# Reshaping a minibinder against a Cryobacterium oxidoreductase

A phenylalanine near the target's N-terminus is the landmark of this site, with side chains from a strand, a loop and a helix of the binder gathered around it. The target is a nitroreductase family deazaflavin-dependent oxidoreductase from Cryobacterium, and the minibinder has 94 residues.

Target sequence: MSDFNEQIISEFRENNGHVTTAGFGSNLVLLHTTGARTGAERVSPVMSIRDGDAWLVVASAGGRPQHPAWYFNLLSHPETSIETPEGTVAVTATDLDGDEHARAWAKIIALAPGFAGYQERAVERRIPVLRLVRNA

Starting binder: NDDDENESTFLGFWPPQDGKEPRGVFIEVDLDEYKGFSAKTIKELFELIIKAIEKSKTKKEAIKKLKKLKKKYSKPKYKGFAKTIDKAIKVVKQ

Predicted starting complex, target first:
Amino acid sequence: MSDFNEQIISEFRENNGHVTTAGFGSNLVLLHTTGARTGAERVSPVMSIRDGDAWLVVASAGGRPQHPAWYFNLLSHPETSIETPEGTVAVTATDLDGDEHARAWAKIIALAPGFAGYQERAVERRIPVLRLVRNA
Amino acid sequence: NDDDENESTFLGFWPPQDGKEPRGVFIEVDLDEYKGFSAKTIKELFELIIKAIEKSKTKKEAIKKLKKLKKKYSKPKYKGFAKTIDKAIKVVKQ
């Protein structure tokens, strides 16, 4: 993990999820994942978009041809936790498909139009959107 | 592997609306384009971009400030910095 992302995580934890670096504000979660191959724990700062009581996270990776590693880790171990400005929440991740993906994608690009450009760049893959649902 | 070889982050800002509804904009930035630079230096660039946009009343004003900022990063070692500024300019134009 880069020194920059480590500083984002530290700022998040020190300021109740508010991060002024890079203009994130309170739009981040810290995604906890288990390495798909090693089983080692990871923490990734990712942008999130609220969807009712759930969170949407986008595996855009800047439009690169490969999905980000946290996407595969999360699919392998979808029951996990996220750190949010409201606190740590136990969640289950669902990789959206079909109409659910299309509706989530439309919401994402309405709020953050630059994501449409990432999909144009990612010619070999559809950019995944995962819904993180709070466990009962 | 369980980790990315290339890491990304996001740069978020609120461009001038020119009489339209406010909306947030986020661009994804490839951290590999900043190899050899400290986290502090990267953070300083992002703050300059955000200030240039947020302190501008119009899209034209924001673009002018961003182009001026880009001139400070004309040397080849700053290619990633200039590229990030170009991404911000494109988003402001939309």
């Amino acid at each position: 993990m880069s020194d920059f992302n480590e500083q984002i995580i530290s700022e998040f934890r020190e300021n109740n999820g508010h991060v002024t670096t890079a203009g994130f504000g309170s739009n981040l979660v810290l995604l906890h994942t288990t390495g798909a191959r090693t089983g080692a724990e990871r923490v990734s700062p990712v942008m999130s978009i609220r969807d009712g009581d759930a969170w949407l996270v986008v595996a855009s990776a800047g439009g690169r041809p490969q999905h980000p590693a946290w996407y595969f880790n999360l699919l392998s171990h979808p029951e996990t936790s996220i750190e949010t400005p409201e606190g740590t929440v136990a969640v289950t991740a669902t990789d959206l498909d079909g109409d659910e993906h299309a509706r989530a994608w439309a919401k994402i690009i309405a709020l953050a139009p630059g994501f449409a450009g990432y999909q144009e760049r990612a010619v070999e893959r559809r950019i995944p959107v995962l819904r993180l649902v709070r466990n009962a | 592997n369980d980790d990315d070889e290339n890491e990304s982050t996001f740069l978020g800002f609120w461009p001038p609306q020119d009489g339209k509804e406010p909306r947030g904009v986020f661009i994804e930035v490839d951290l590999d384009e900043y190899k050899g630079f400290s986290a502090k230096t990267i953070k300083e660039l992002f703050e300059l971009i955000i200030k240039a946009i947020e302190k501008s009343k119009t899209k034209k004003e924001a673009i002018k400030k961003l182009k001026k900022l880009k001139k400070k990063y004309s040397k080849p070692k700053y290619k990633g910095f200039a590229k990030t500024i170009d991404k911000a300019i494109k988003v402001v134009k939309q």

All structures and changes in binding here are computed predictions, not measurements. Each round swaps one or two binder residues in the parent, the best design so far, and compares the result with it.

## Round 1: positions 27 and 87

The swaps are isoleucine 27 to valine and lysine 87 to glutamate. Ile27, in the second strand, grazes target Tyr118, while Lys87, in the third helix, sits near the like-charged target Arg121.

The variant scores above the parent and replaces it. Val27 still only grazes Tyr118, but Glu87 forms a salt bridge with Arg121. Turning repulsion into attraction is the likely benefit, though the swaps are not tested separately.

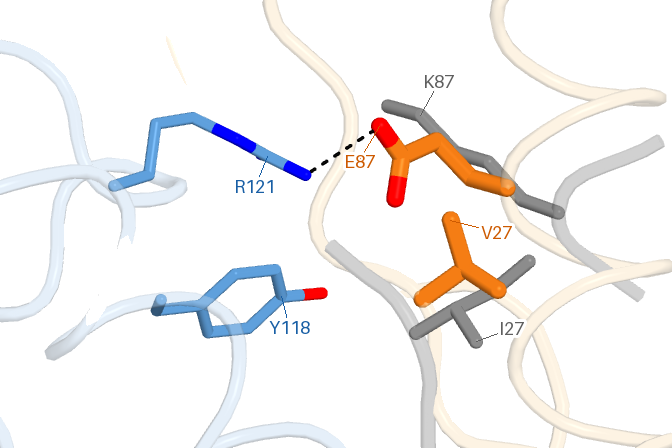
Lysine 87 to glutamate and isoleucine 27 to valine near target Tyr118 and Arg121, with old side chains gray, new ones orange and target residues blue. Throughout, dashed lines are the polar contacts of just the one model drawn; the discussion ignores those that don't recur across predictions.

## Round 2: positions 32 and 50

Next come aspartate 32 to arginine and isoleucine 50 to lysine. The loop residue Asp32 has no stable target contact; Ile50, in the first helix, packs against target Ala22.

Predicted binding is about the same, so the parent stays. Arg32 approaches target Arg64, a like charge, and Lys50 only brushes target Gly23. Neither looks helpful, yet the pair is tolerated.

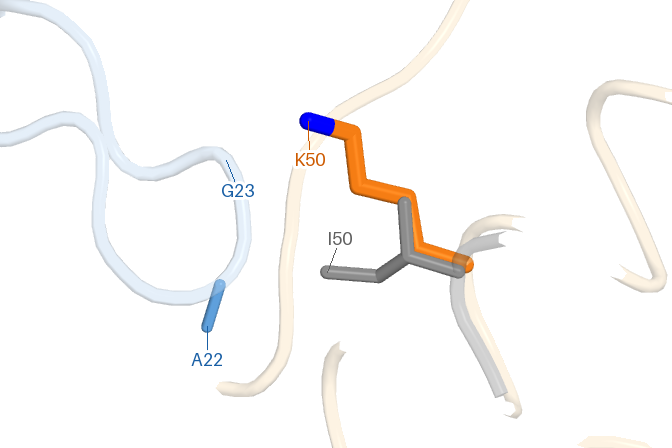
Isoleucine 50 to lysine, with target Ala22 and Gly23.

## Round 3: position 6

Asparagine 6 to aspartate adds a negative charge to the binder's N-terminal loop, where Asn6 has no lasting contact in the parent.

The variant scores level with the parent and is set aside. Asp6 rests on target Pro68 and Ala69 and hydrogen-bonds to the backbone of Ala69 and Trp70. Extra contacts need not improve predicted binding, perhaps because ordering a loop has its own cost.

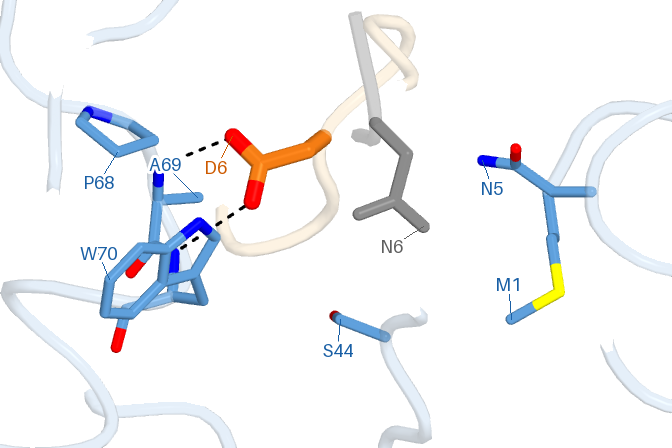
Asparagine 6 to aspartate, with target residues including Pro68, Ala69 and Trp70.

## Round 4: positions 1 and 87

Asparagine 1 to valine is paired with glutamate 87 to glutamine. Asn1 has no regular partner, whereas Glu87 bridges to target Arg121.

This is a poorer predicted binder and is dropped. Val1 finds target Phe72, but neutral Gln87 loses the salt bridge, and binder Gly12 loses its backbone hydrogen bond to target Ala22. The missing charge is a plausible cause.

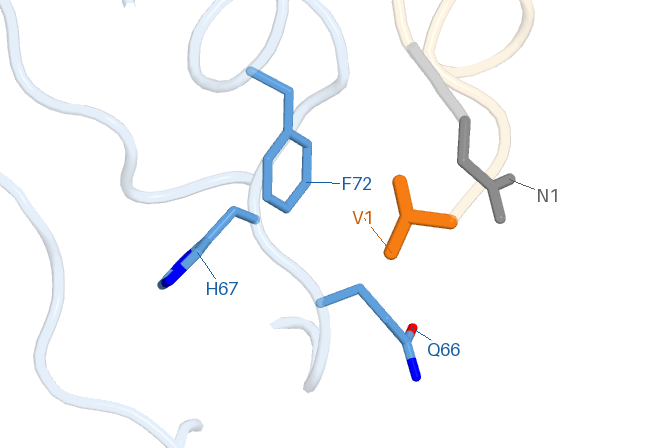
Asparagine 1 to valine, with target Gln66, His67 and Phe72.

## Round 5: position 10

Phenylalanine 10 to tryptophan enlarges a first-strand side chain that lies against target Phe24, Met47 and Phe115.

The prediction hardly moves, and Phe10 stays. Trp10 packs on target Ala61, Gly62 and Arg64 instead, suggesting that the larger ring trades one surface for another without net gain.

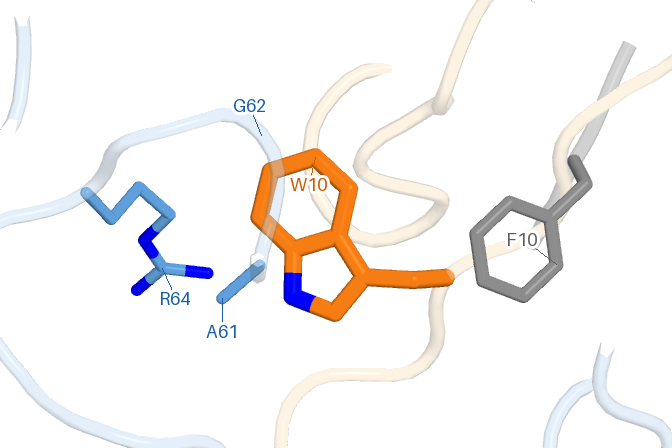
Phenylalanine 10 to tryptophan near target Ala61, Gly62 and Arg64, with the old binder laid onto the new pose.

## Round 6: positions 8 and 24

The swaps are serine 8 to threonine and glycine 24 to lysine. Ser8, in the first strand, skims target Asn5, and the loop residue Gly24 skims target Leu111.

The variant scores far above the parent and takes its place. Thr8 packs on target Ala61, while Lys24 hydrogen-bonds to the backbone of target Gly23 and Phe24. Threonine suits strands, and lysine can reach carbonyl oxygens with its long side chain, so either or both may contribute.

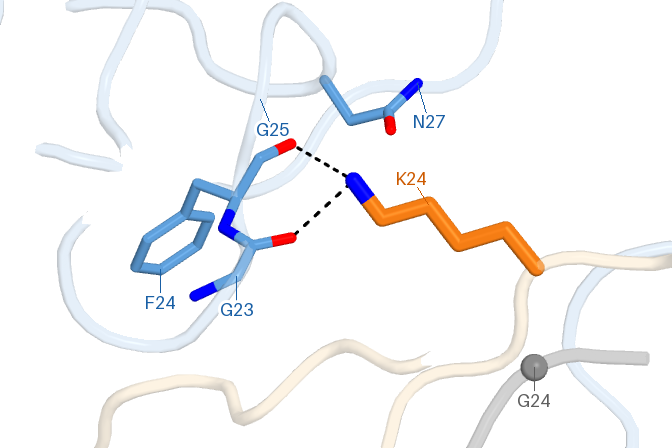
Glycine 24 to lysine, with target Gly23, Phe24, Gly25 and Asn27.

## Round 7: positions 11 and 87

Leucine 11 to arginine accompanies glutamate 87 to valine. Leu11, in the first strand, packs against target Ala22, and Glu87 pairs with target Arg121.

The result is a far poorer predicted binder and is discarded. No reliable pose emerges, so contacts cannot explain it. Putting a charge at a nonpolar contact and removing a salt bridge are both suspects.

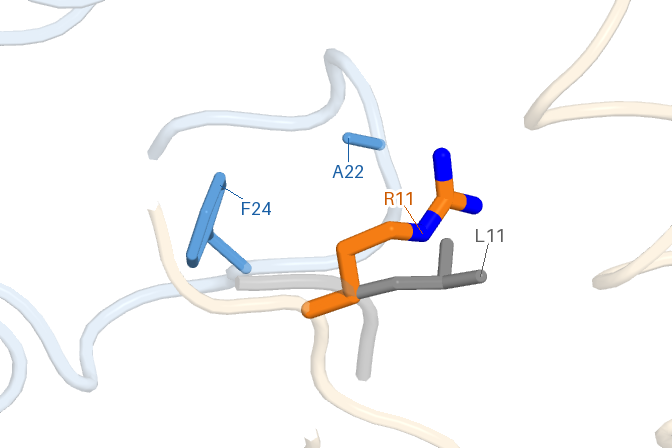
Leucine 11 to arginine, with target Ala22 and Phe24.

## Round 8: positions 11 and 87

Here the swaps are leucine 11 to phenylalanine and glutamate 87 to aspartate. The old residues touch target Ala22 and Arg121, respectively.

The variant scores below the parent, which stays. Both contacts survive, but binder Phe46 leaves Ala22, and binder Lys24 loses its bond to target Phe24. The bulkier ring may displace its neighbours, although the shorter acid could also matter.

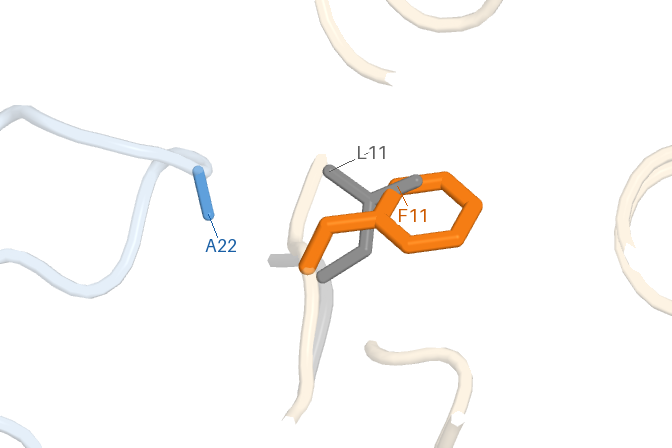
Leucine 11 to phenylalanine, with target Ala22.

## Round 9: positions 25 and 28

Valine 25 to isoleucine and glutamate 28 to lysine alter the second strand. Val25 brushes target Pro113. Glu28 hydrogen-bonds to target Ser60, Gly62 and Tyr118 and packs on Ala61.

Predicted binding falls, and neither swap is kept. Ile25 packs on Pro113, but Lys28 retains only the Ser60 hydrogen bond. A carboxylate can accept a bond from a backbone NH and lysine's amine cannot, which probably contributes.

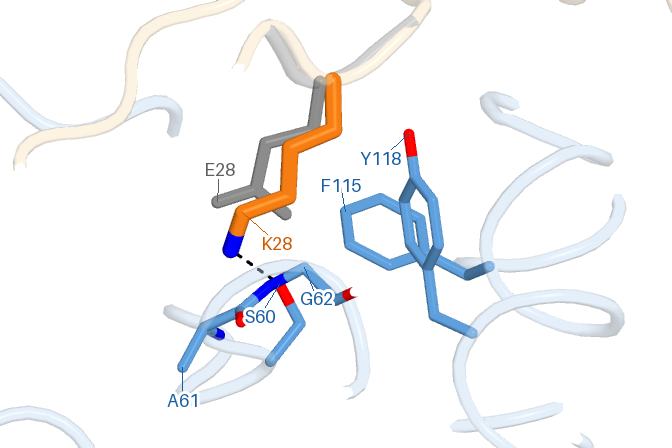
Glutamate 28 to lysine, with target Ser60, Ala61, Gly62, Phe115 and Tyr118.

## Round 10: position 26

Phenylalanine 26 to tryptophan enlarges a second-strand ring that rests on target Phe24, Asn27 and Met47.

This better predicted binder becomes the parent. Trp26 keeps those partners and adds target Gly23, while binder Lys43 gains contacts with target Phe4 and Gln7. The broader ring probably covers its patch more fully.

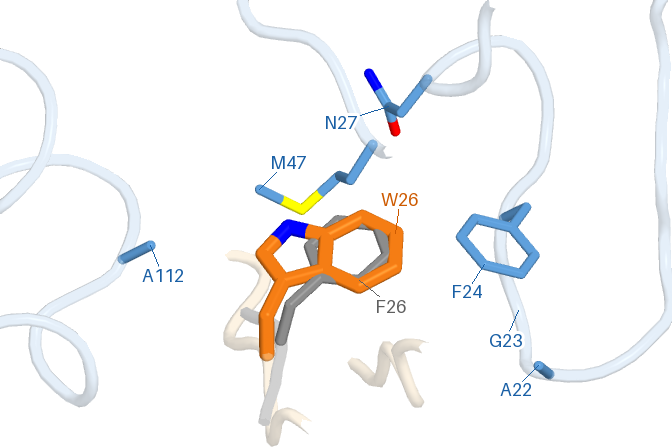
Phenylalanine 26 to tryptophan, with target residues including Gly23, Phe24, Asn27 and Met47.

## Round 11: positions 3 and 24

Aspartate 3 to glutamate comes with lysine 24 to serine. Asp3 forms a salt bridge with target Arg42, and Lys24 now hydrogen-bonds to target Gly23 and Asn27.

The pair scores below the parent and is not kept. Glu3 preserves the bridge, but Ser24 loses lysine's bonds, making its shorter reach the likelier cause.

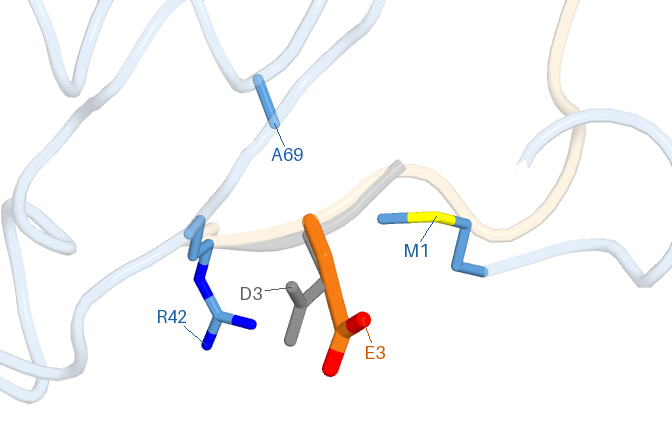
Aspartate 3 to glutamate, with target Met1, Arg42 and Ala69.

## Round 12: position 12

Glycine 12 to asparagine adds a side chain where the first strand makes a backbone hydrogen bond with target Ala22.

The two designs score about equally, so Gly12 remains. Asn12 keeps that bond, adds another to Ala22, and packs on target Gly23, Phe24 and Met47. Binder Trp26 meanwhile leaves Gly23, Phe24 and Asn27, so the two residues may compete for space.

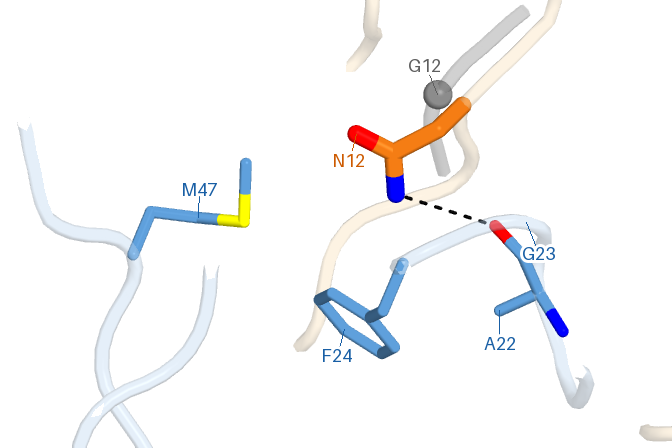
Glycine 12 to asparagine, with target Ala22, Gly23, Phe24 and Met47.

## Round 13: positions 24 and 26

The swaps are lysine 24 to phenylalanine and tryptophan 26 to phenylalanine. Lys24 bonds to target Gly23 and Asn27; Trp26 covers both, along with target Phe24 and Met47.

The variant scores far below the parent and is dropped. The ring at 24 makes only glancing contacts, and Phe26 shifts to target Met47, Ala112 and Phe115. Phe26 alone made a smaller difference in round 10, so losing lysine probably adds to the damage.

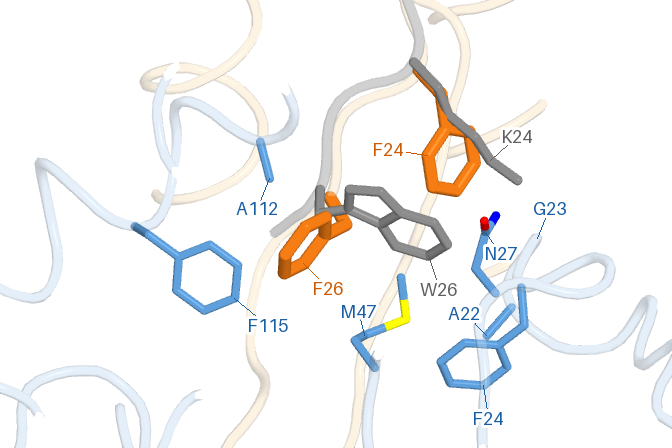
Tryptophan 26 and lysine 24 each to phenylalanine, with target residues including Gly23, Phe24, Met47 and Phe115.

## Round 14: positions 24 and 26

Lysine 24 to leucine and tryptophan 26 to arginine change the same residues, which meet the target around Gly23 and Asn27.

Predicted binding is far poorer, and the parent stands. Without a trustworthy pose the reason is uncertain, but leucine's side chain cannot hydrogen-bond, and arginine brings charge to a largely nonpolar patch.

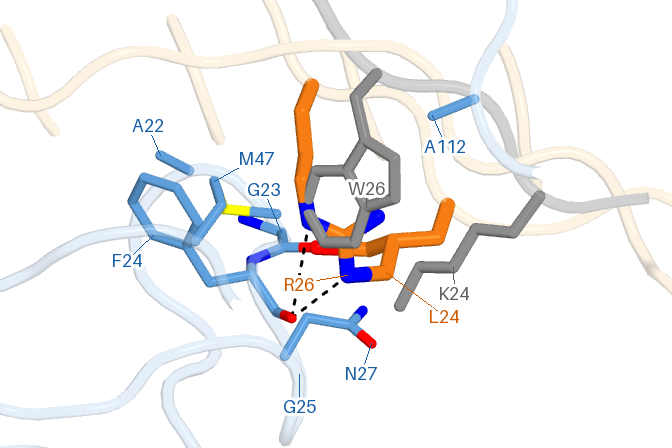
Tryptophan 26 to arginine and lysine 24 to leucine, with target residues including Gly23, Phe24, Asn27 and Met47.

## Round 15: positions 26 and 30

Tryptophan 26 to glutamine is combined with aspartate 30 to tryptophan. Trp26 lies on target Gly23, Phe24, Asn27 and Met47, while Asp30, in the same strand, bridges to target Arg64.

The combination scores below the parent and is set aside. Gln26 retains only Met47. Trp30 bonds to target Ala61 and packs on Gly62, Arg64 and Arg121, apparently without making up for the lost contacts.

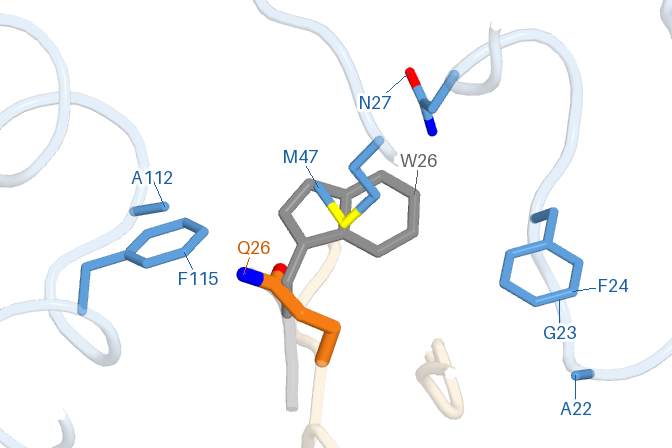
Tryptophan 26 to glutamine, with target residues including Gly23, Phe24, Asn27 and Met47.

## Round 16: positions 30 and 50

The swaps are aspartate 30 to serine and isoleucine 50 to glutamine. Asp30 pairs with target Arg64, and Ile50 packs against target Ala22.

The variant is a better predicted binder and becomes the parent. Ser30 hydrogen-bonds to Arg64, Gln50 only grazes Ala22 and Gly23, and binder Arg23 gains a bond to the backbone of target Ala110. These contacts do not clearly explain the gain, and neither swap can be credited alone.

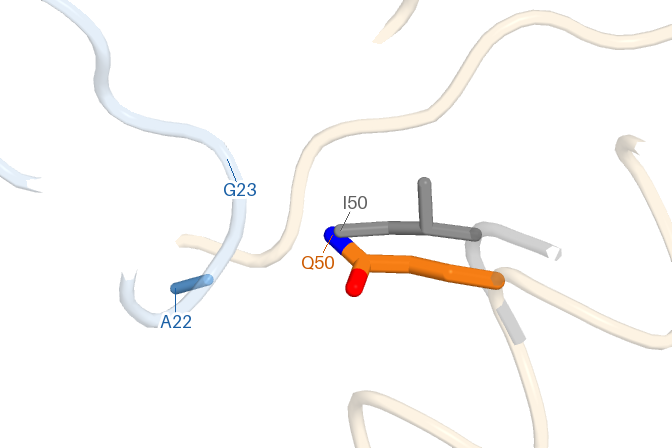
Isoleucine 50 to glutamine, with target Ala22 and Gly23.

## Round 17: position 10

Phenylalanine 10 to isoleucine replaces the ring that contacts target Phe24, Met47 and Phe115.

The variant scores far below the parent, so Phe10 stays. Ile10 touches the same residues, leaving the drop unexplained by contacts alone. Since tryptophan is tolerated in round 5, the position may need a large aromatic surface.

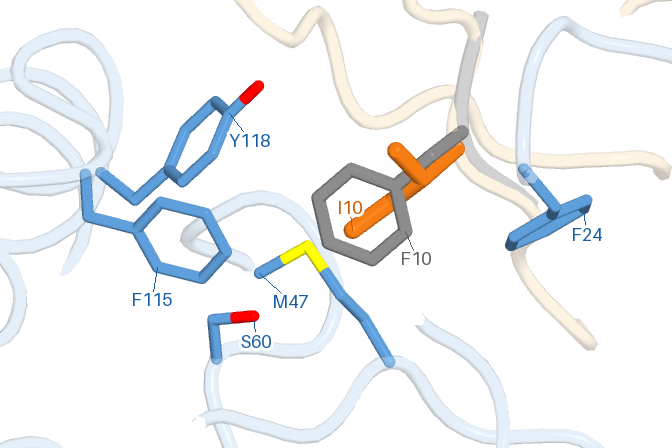
Phenylalanine 10 to isoleucine, with target residues including Phe24, Met47 and Phe115.

## The resulting design

The best design comes from round 16 and carries Thr8, Lys24, Trp26, Val27, Ser30, Gln50 and Glu87. It scores far above the start, with a confidently predicted interface.

Final binder: NDDDENETTFLGFWPPQDGKEPRKVWVEVSLDEYKGFSAKTIKELFELIQKAIEKSKTKKEAIKKLKKLKKKYSKPKYKGFAKTIDEAIKVVKQ

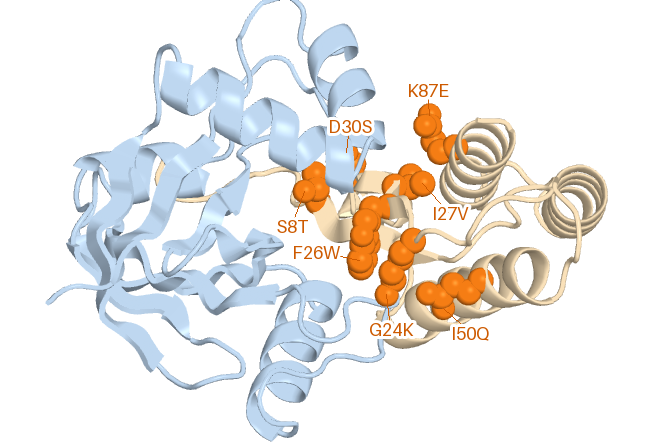
The final complex, with the target pale blue, the binder pale orange and side chains that differ from the start as orange spheres.

## What this target wants

The predictions favor aromatic rings at binder positions 10 and 26, against the target's Phe24 and Met47: phenylalanine at 10, with tryptophan tolerated, and tryptophan at 26. On evidence from paired swaps, they also favor lysine at 24 to reach the target backbone, leucine at 11 against target Ala22, and glutamates at 28 and 87, facing target Gly62 and Arg121. Thr8, Ser30 and Gln50 belong to improved pairs, with their individual shares unknown.

Other modelled contacts remain from the start. Binder Asp2 and Asp3 pair with target Arg42, and binder Thr9, Leu31, Ala39, Ile42 and Phe46 surround target Phe4.

The predictions argue against isoleucine at 10 and, less directly, against positive charge at 11, 26, 28 or 87, a neutral residue at 87, and short or hydrophobic side chains at 24.